# Designing a minibinder against a sigma-70 family factor

The target is a sigma-70 family RNA polymerase sigma factor from Thermodesulfobacteriota, or possibly one domain of it. Sigma factors direct bacterial RNA polymerase to promoters.

Target sequence: MRKISEGDEEAFRRLYEATHKKVYFYLYRLLRRRAMAEDVMVETYTEVWRGAKHFKGRSKVTTWMMGIARNLAMNELRKVREHEKIDDFPNLSGGPAPDTEGSDRRRLLKEAMAGLSINHREILDLVFFHEMTYQEVSEVLDIPVNTVKTRVFYAKEALREILSRMGVSRDEV

The starting design is a helical minibinder of 66 residues.

Starting sequence: MPSREDYLRLKRAAEREVAKLPRYTEESLQEVAARVKRQFPGQDPQAVLDMVEDVVEYRIRERRRR

Modelled complex:
């Protein structure tokens, strides 16, 4: 981060190469629109470049970057809700007929995760896919650690209910 | 520490309050969240808001499926 704050373009490029896939995946899961996720990702790295001198090193660089990405994504979601009438996602129910390309359990879990609210899907992605600690998630989401713990618990209960409706046998998840 | 029973009670309360809404606007969600918060004063206000948003997302998806 310090080299980036001094205008080191090579250090910035290395950061981008190390992080952009995780940042993009997180944004795409929030925004569900490739073009919007790409635009917000560009804006995220623009803010990283411009704000590098303000990074205090209290957290990992990736945690700080994800916080920026999340804020920008939420701003975009608010704009979409305010400017669009409902239903610009035709045909998500008509997605590919996913037969057997992997275990049935993995396919059902992916489908169940897609059925969660944005908040529950986000918290599970951050904790389990991005492997963040509850403290890191607290920083990304700007919420108390106790709220993170409750949201994780409730997100797992919501996932359990969706899986049960799909006829999936439950293990301790 | 939350429990499954706590989850179910909060979810059911949020479902009842959301069912009363004619439209899902940010203003009406805040109003519903406030009513649910009064029923659950020991719950984290953020967890209440999250549950209300979940219930609304679920209902929007259900309406689209018919």
């Amino acid at each position: 981060m310090r080299k980036i704050s001094e205008g080191d373009e090579e250090a910035f490029r290395r950061l981008y190469e190390a992080t952009h896939k995780k940042v993009y995946f997180y944004l795409y899961r929030l925004l569900r629109r490739r073009a919007m996720a790409e635009d917000v990702m560009v804006e995220t790295y623009t803010e990283v470049w411009r704000g590098a001198k303000h990074f205090k090193g209290r957290s990992k660089v990736t945690t700080w970057m994800m916080g920026i990405a999340r804020n920008l994504a939420m701003n975009e979601l608010r704009k979409v809700r305010e400017h669009e009438k409902i239903d610009d996602f035709p045909n998500l129910s008509g997605g590919p007929a996913p037969d057997t390309e992997g275990s049935d359990r993995r396919r059902l879990l992916k489908e169940a995760m897609a059925g969660l609210s944005i908040n529950h899907r986000e918290i599970l992605d951050l904790v389990f896919f991005h492997e963040m600690t509850y403290q890191e998630v607290s920083e990304v989401l700007d919420i108390p650690v106790n709220t993170v713990k409750t949201r994780v618990f409730y997100a797992k209960e919501a996932l359990r209910e969706i899986l049960s409706r799909m006829g999936v046998s439950r293990d301790e998840v | 520490m939350p429990s499954r029973e706590d989850y179910l009670r909060l979810k059911r309360a949020a479902e009842r309050e959301v069912a009363k809404l004619p439209r899902y606007t940010e203003e009406s969600l805040q109003e519903v969240a406030a009513r649910v918060k009064r029923q659950f004063p020991g719950q984290d206000p953020q967890a209440v808001l999250d549950m209300v948003e979940d219930v609304v997302e679920y209902r929007i998806r259900e309406r689209r499926r018919r």

The site on the target is mostly helical. It includes the stretch from Ala114 to Arg121, a helix face running from Thr147 to Glu161, and a loop around Ile86. The binder meets it chiefly with its first and third helices.

All structures and binding outcomes here are computed, not measured. Each trial makes mutations in the incumbent, the best binder so far, and is compared with it.

## Trial 1: D6S, D50N, Y58F

In which direction do D6S, D50N and Y58F push predicted binding?

Result: Sharply downward, with no reliable pose. In the incumbent, binder Asp50 forms a salt bridge with target Arg151 and a hydrogen bond with Asn119. Binder Tyr58 hydrogen-bonds to target Arg165, while Asp6 only grazes target Tyr154. Losing Asp50's charge or Tyr58's hydroxyl could explain the drop, but neither is tested alone.

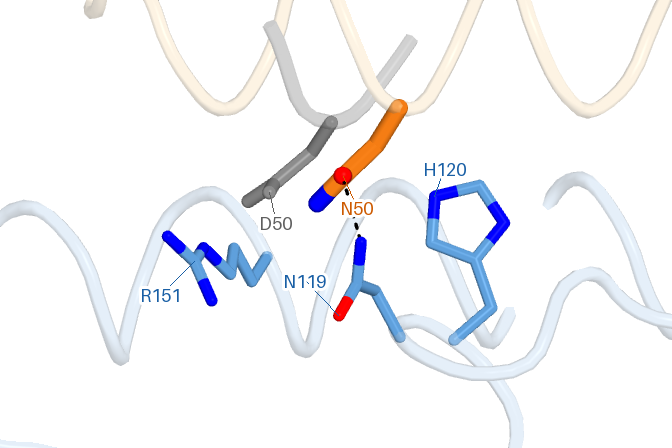
D50N beside target Asn119, His120 and Arg151, with the old side chain gray, the new one orange and target residues blue. Dashes in these pictures mark polar contacts in a single prediction; the description keeps to bonds found in a majority of the models.

## Trial 2: R4Y, Y7I

Suppose R4Y and Y7I were present. Would the design be predicted to bind more poorly?

Result: Yes, far more poorly, and the model cannot place it with confidence. Both positions lie on the binder's first helix, where Arg4 pairs with target Glu157 and Tyr7 lies against target Tyr154, Glu157 and Glu161. Tyrosine cannot supply arginine's charge, and isoleucine lacks the ring's reach, so either loss may matter.

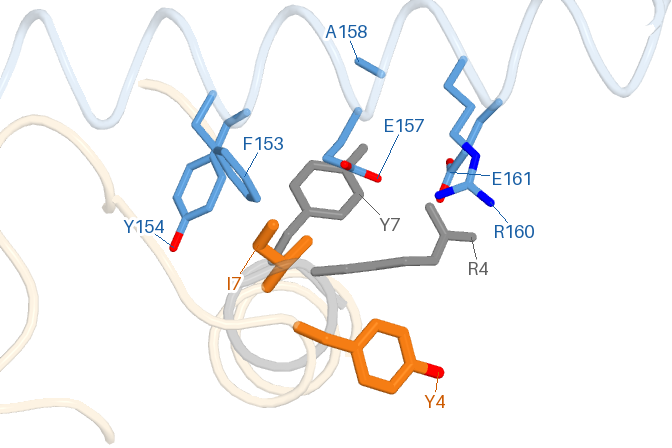
R4Y and Y7I laid onto the earlier pose, near target Tyr154, Glu157 and Glu161.

## Trial 3: R4D, Y7A

Does predicted binding survive R4D and Y7A intact?

Result: No, it weakens greatly, and no dependable pose emerges. Aspartate would put a negative charge by target Glu157, where binder Arg4 makes a salt bridge. Alanine strips away the ring of binder Tyr7. The pair appears important, though its members' shares remain unknown.

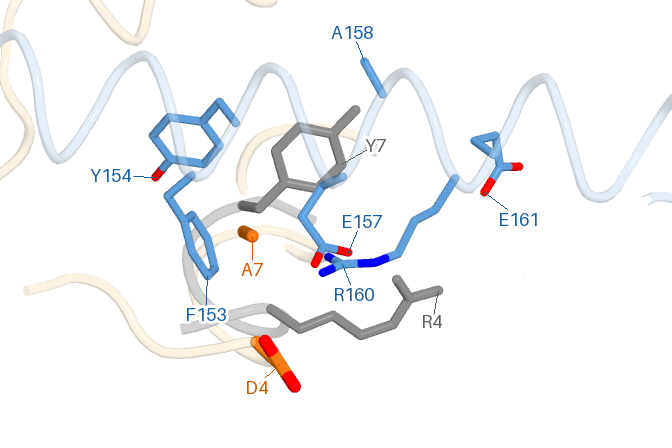
R4D and Y7A near target Tyr154, Glu157 and Glu161.

## Trial 4: D6W, Q43W, D50Q

Do D6W, Q43W and D50Q strengthen the binder's predicted hold?

Result: No, it becomes much weaker, with no trustworthy placement. Binder Asp6 and loop residue Gln43 both sit by target Tyr154, to which Gln43 hydrogen-bonds, so the tryptophans may crowd that spot. Glutamine at binder position 50 also gives up the charge that pairs with target Arg151.

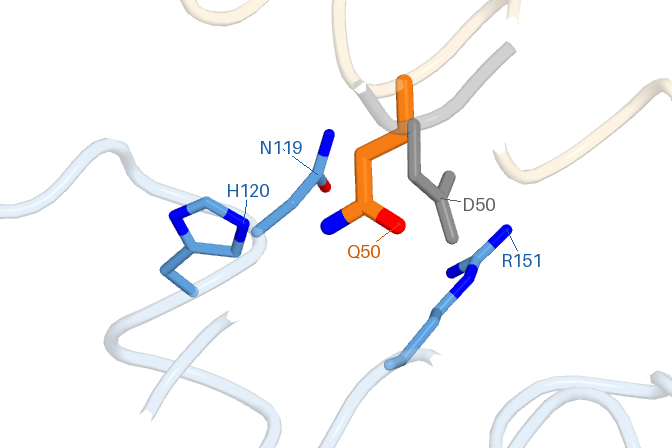
D50Q beside target Asn119, His120 and Arg151.

## Trial 5: L8Y, Y58D

Do L8Y and Y58D make this a better or a worse binder in the model?

Result: Neither; it stays comparable, and the incumbent remains. Binder Tyr8 rests against target Glu161, which leucine only brushed. On the third helix, Asp58 replaces tyrosine's packing and hydrogen bond to target Arg165 with a salt bridge, plausibly an even trade. Binder Arg61 adds a hydrogen bond to the backbone of target Gly115.

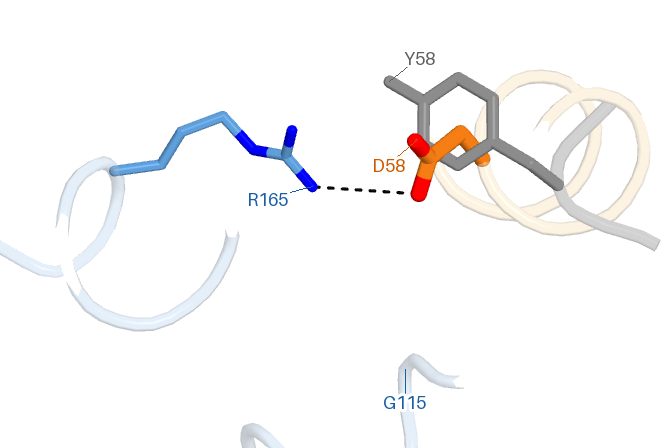
Y58D with target Gly115 and Arg165.

## Trial 6: K11E, E53A

Would the design be expected to bind better or worse after K11E and E53A?

Result: Much worse, and its pose is uncertain. Binder Lys11 forms a salt bridge with target Glu161, so a glutamate there would turn attraction into repulsion. Binder Glu53 hardly reaches target Asn119, making the charge reversal the likelier cause.

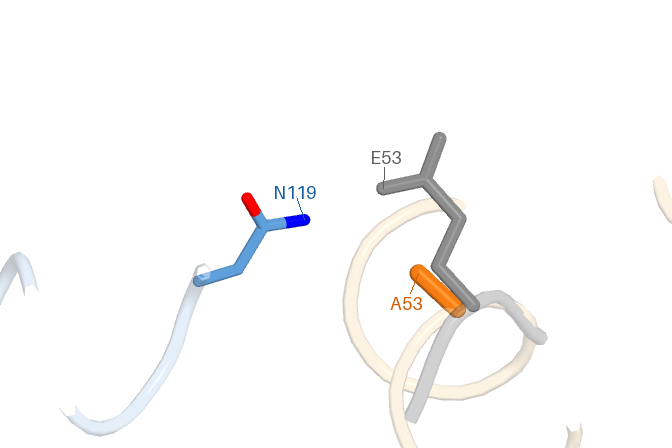
E53A laid onto the earlier pose, beside target Asn119.

## Trial 7: Y7I, R61F

Which way do Y7I and R61F move predicted binding?

Result: Steeply down, without a convincing pose. Binder Arg61 hydrogen-bonds to the backbone of target Ala114, although it lies near the like charges of target Arg32 and Arg121. Phenylalanine would remove both the repulsion and the bond. With binder Tyr7 also lost from target Tyr154, the effect of R61F cannot be separated out.

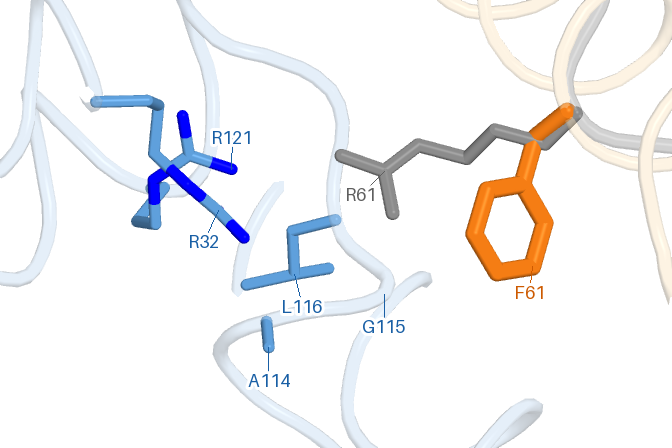
R61F laid onto the earlier pose, among target Arg32, Ala114, Gly115, Leu116 and Arg121.

## Trial 8: A47I, D54N

With A47I and D54N in place, would the model rate this a poorer binder?

Result: No, a far better one, and it becomes the incumbent. On the binder's third helix, Ala47 touches only target Tyr154, whereas Ile47 packs against Thr147, Thr150, Arg151 and Tyr154. Its branched hydrocarbon probably fills space that alanine leaves empty.

Binder Asn54 still rests on target His120 but loses aspartate's hydrogen bonds to Ser117 and His120. Binder Gln46 gains a hydrogen bond to target Arg151, while Pro2 and Gln43 loosen from target Tyr154. The added packing is the most apparent explanation, though the mutations arrive together.

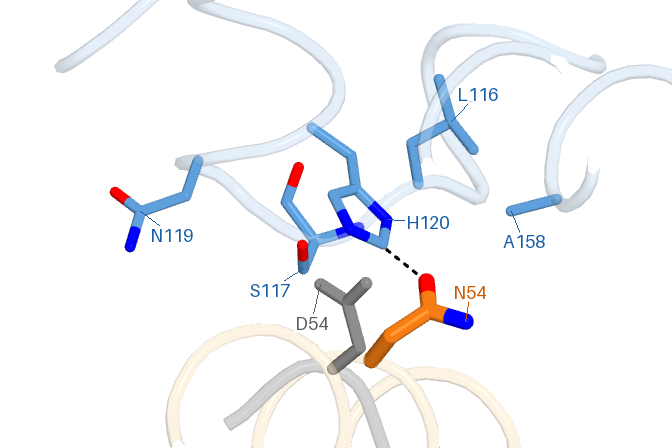
D54N near target Leu116, Ser117, Asn119 and His120.

## Trial 9: K11E, E57Q

Is binding predicted to come through K11E and E57Q intact?

Result: No, it weakens substantially. Binder Glu11 now faces target Glu161 with a like charge instead of a salt bridge, and binder Tyr7 loses its hydrogen bond to the same glutamate. At binder position 57, packing on target Leu92 gives way to a faint touch on Ile118. Together with trial 6, this suggests that the neighborhood of Glu161 disfavors a negative charge.

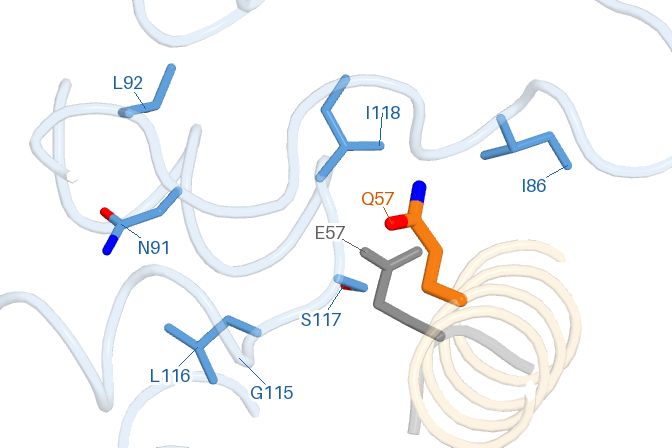
E57Q near target Ile86, Leu92, Ser117 and Ile118.

## Trial 10: L29Y, I47S

Do L29Y and I47S tighten the modelled grip on the target?

Result: No, binding gets far weaker. Binder Ser47 keeps only target Tyr154 from isoleucine's packing partners, and binder Asp44 and Gln46 lose hydrogen bonds to target Thr147 and Arg151. On the second helix, Tyr29 retains target Ile86 and adds Glu84. The drop fits a need for nonpolar bulk at position 47, though L29Y may contribute.

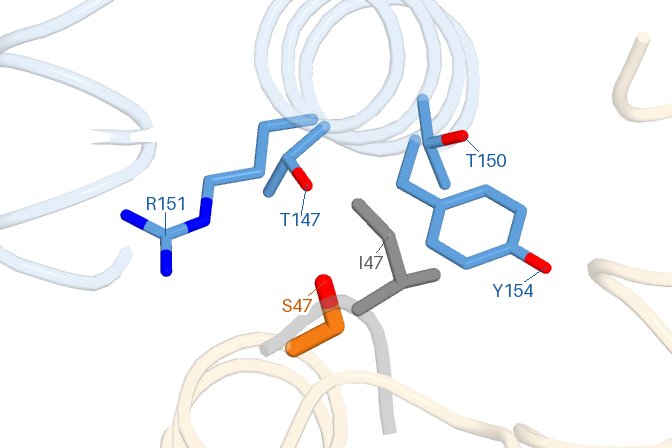
I47S against target Thr147, Thr150, Arg151 and Tyr154.

## Trial 11: L8Y, S28T, D50M

How would you assess the predicted effect of L8Y, S28T and D50M: a better binder or a worse one?

Result: A worse binder. Binder Met50 packs against target Asn119, His120, Arg151 and Tyr154, but gives up aspartate's salt bridge and hydrogen bond, and the pose shifts. Binder position 8 still only grazes target Glu161, and position 28 has no lasting contact. Broader packing apparently does not replace the charge pair, consistent with trials 1 and 4.

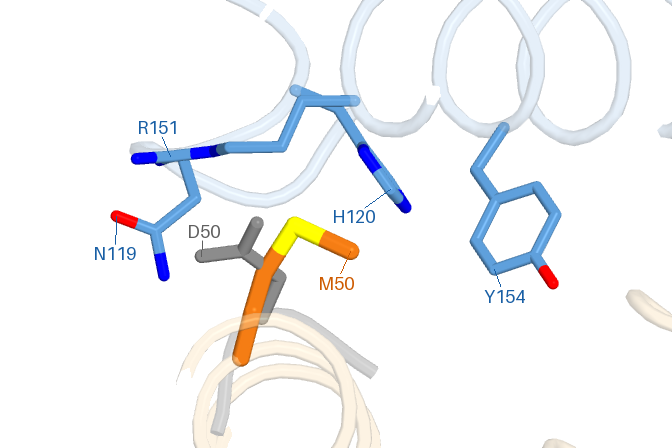
D50M among target Asn119, His120, Arg151 and Tyr154.

## Trial 12: S3T, D6G, Q46H

After S3T, D6G and Q46H, is binding expected to be better or worse?

Result: Better, and these mutations join A47I and D54N in the new incumbent. Binder His46 trades glutamine's hydrogen bond to target Arg151 for packing on Ile143 and Thr147, surfaces that suit a flat ring. Binder positions 3 and 6 remain in slight contact with the target around Tyr154.

The pose shifts, letting binder Glu53 and Asn54 hydrogen-bond to target Asn119 and Ser117, respectively. Those bonds also appear in trial 11, so they are unlikely to be the whole explanation. His46 is a plausible contributor, but is not isolated.

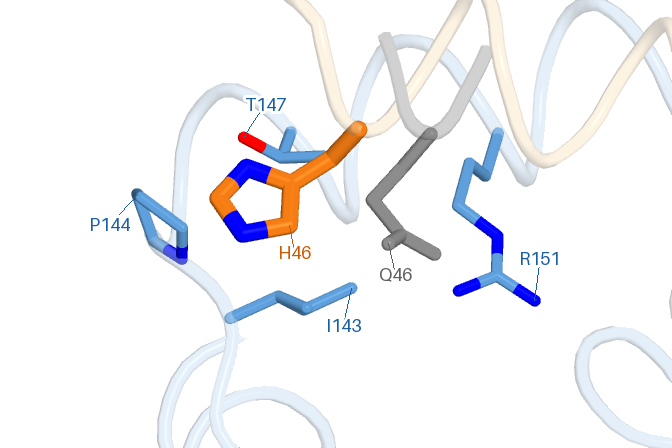
Q46H near target Ile143, Pro144, Thr147 and Arg151.

## Trial 13: E26D, G42E

In which direction do E26D and G42E shift computed binding?

Result: Nowhere much, so the incumbent stays. Neither binder position has a steady target contact beforehand. Asp26, on the second helix, comes near the like charge of target Glu82 at no evident cost, while Glu42 in the loop stays clear.

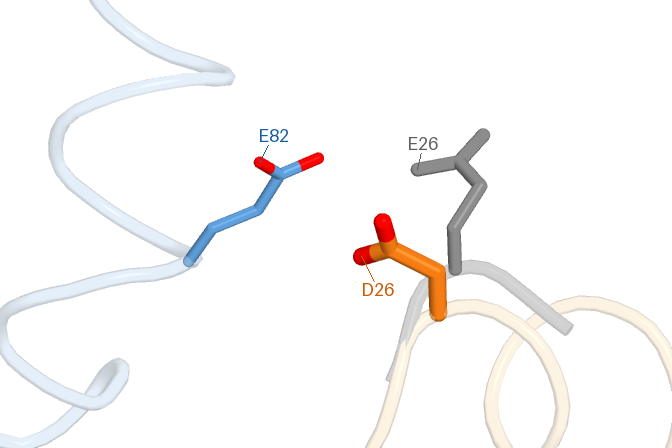
E26D near target Glu82.

## Trial 14: V32A, R38A

Suppose the binder carried V32A and R38A. Would its predicted binding suffer?

Result: No, it is about as good as before, and the incumbent is retained. Both positions lie on the binder's second helix, without lasting target contact before or after. Alanine suits a helix, and the fold presumably tolerates the trimming.

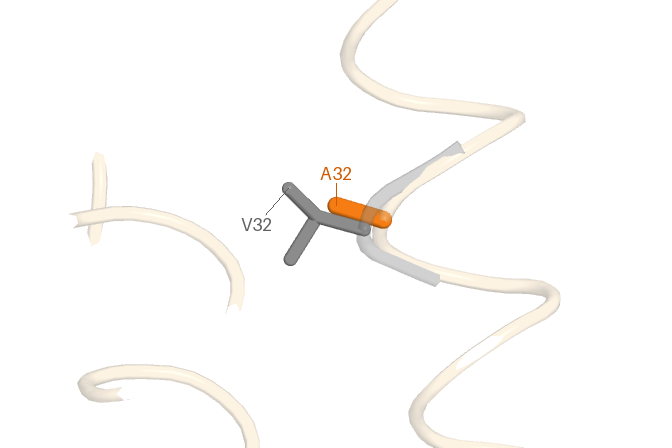
V32A, with no target residue close enough to be drawn.

## Trial 15: T3I, Y58N, I60L

Does modelled binding withstand T3I, Y58N and I60L?

Result: No, it falls a long way. In this incumbent, binder Tyr58 lies against target Leu116, Ser117 and His120, hydrogen-bonding to His120 and the Ser117 backbone. The shorter asparagine only skims Gly115 and Ser117. Binder Leu60 loses isoleucine's packing on target Ile86, and Ile3 settles on target Phe153 as binder Pro2 leaves it.

Any of these may contribute. Position 58 accepts aspartate in trial 5, but there it faces target Arg165, so the ring's value seems to depend on the pose.

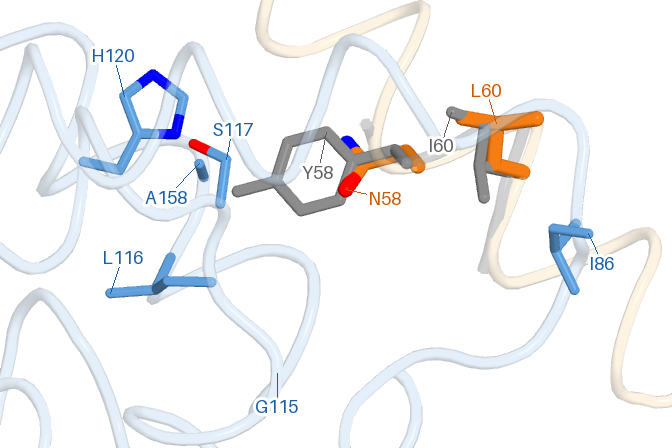
Y58N and I60L near target Ile86, Leu116, Ser117 and His120.

## Trial 16: Y7R, Y24W

Are Y7R and Y24W predicted to strengthen the binder's hold?

Result: No, it weakens severely, and the model settles on no credible pose. Binder Tyr7 packs on target Tyr154, Glu157 and Glu161, hydrogen-bonding to the last. Arginine might seem suited to those glutamates, but it lacks the rigid ring. Binder Tyr24 has no steady target contact, which points toward Y7R, although tryptophan could disturb the binder's own loop.

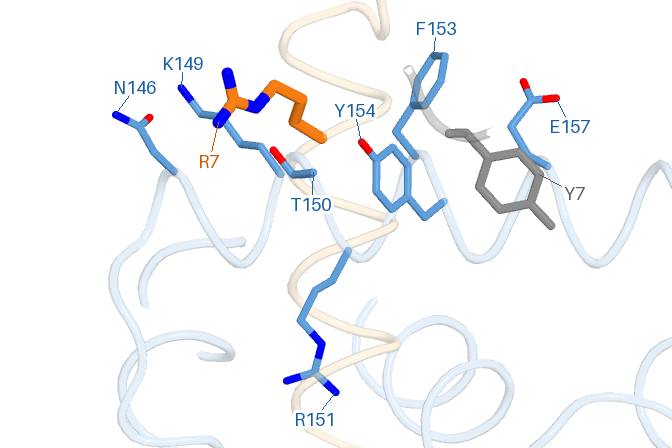
Y7R laid onto the earlier pose, near target Phe153, Tyr154 and Glu157.

## Trial 17: L8Y, V56A

Would you judge that L8Y and V56A yield a better or a worse predicted binder?

Result: Neither; it remains comparable and is not carried forward. Binder Tyr8 packs on and hydrogen-bonds to target Glu161, which leucine scarcely reaches, while position 56 stays off the interface. Elsewhere, binder Arg64 gains a hydrogen bond to the backbone of target Phe89, and binder Glu57 loses packing on target Ile118. As in trial 5, extra contact at position 8 brings no net gain.

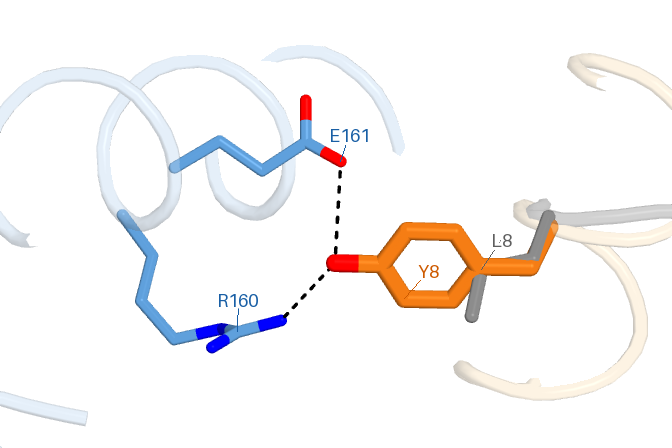
L8Y beside target Arg160 and Glu161.

## Trial 18: T3S, E26D, Q43M

Should the design bind better or worse, by prediction, after T3S, E26D and Q43M?

Result: Far worse. Binder Ser3 loses a faint touch on target Phe153, Met43 loses one on target Tyr154, and Asp26 makes no steady contact. Such small changes do not readily explain the drop. The pose shifts, however, and binder Arg4 and Tyr7 both lose packing on target Glu157, so the effect may be indirect.

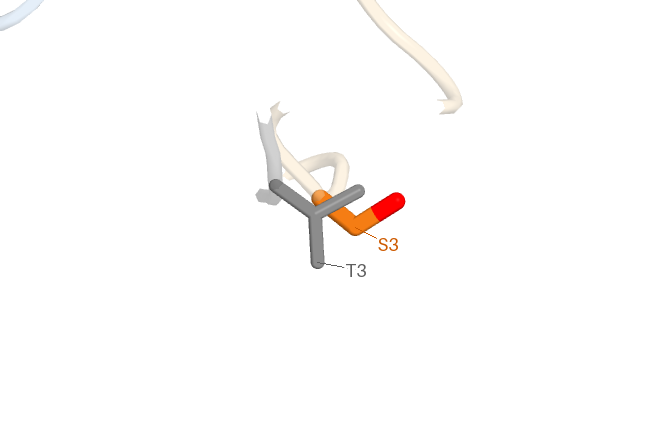
T3S with the old binder laid onto the new pose, and no target residue close enough to be drawn.

## The final design

The best design comes from trial 12 and carries S3T, D6G, Q46H, A47I and D54N. It is predicted to bind far better than the start, with a confidently modelled interface.

Final sequence: MPTREGYLRLKRAAEREVAKLPRYTEESLQEVAARVKRQFPGQDPHIVLDMVENVVEYRIRERRRR

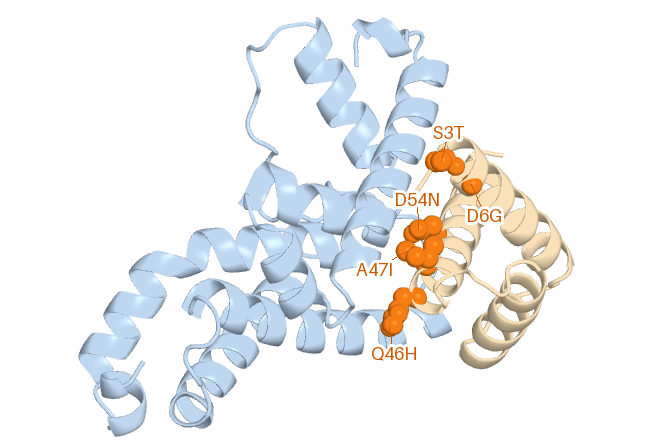
The final complex, with the target pale blue, the binder pale orange and side chains that differ from the start as orange spheres.

## What this target wants

Because the mutations come in groups, preferences at individual positions are inferences. The predictions favor a branched nonpolar side chain at binder position 47, set among target Thr147, Thr150, Arg151 and Tyr154. Beside it, they favor His46 against target Ile143 and Thr147, and a negative Asp50 paired with target Arg151.

On the binder's first helix, they favor Arg4 and Lys11 opposite target Glu157 and Glu161, with the ring of Tyr7 between them. Along the third helix, the best model has polar Asn54 and aromatic Tyr58 meeting target Ser117 and His120, and Ile60 against target Ile86.

The predictions disfavor acids at binder positions 4 and 11, replacing Tyr7, neutralizing Asp50, and shrinking positions 47, or 58 in the final pose. Binder positions 32, 38 and 42 appear tolerant, but even lightly touching loop positions such as 3 and 43 call for care, since changing them may move the whole pose.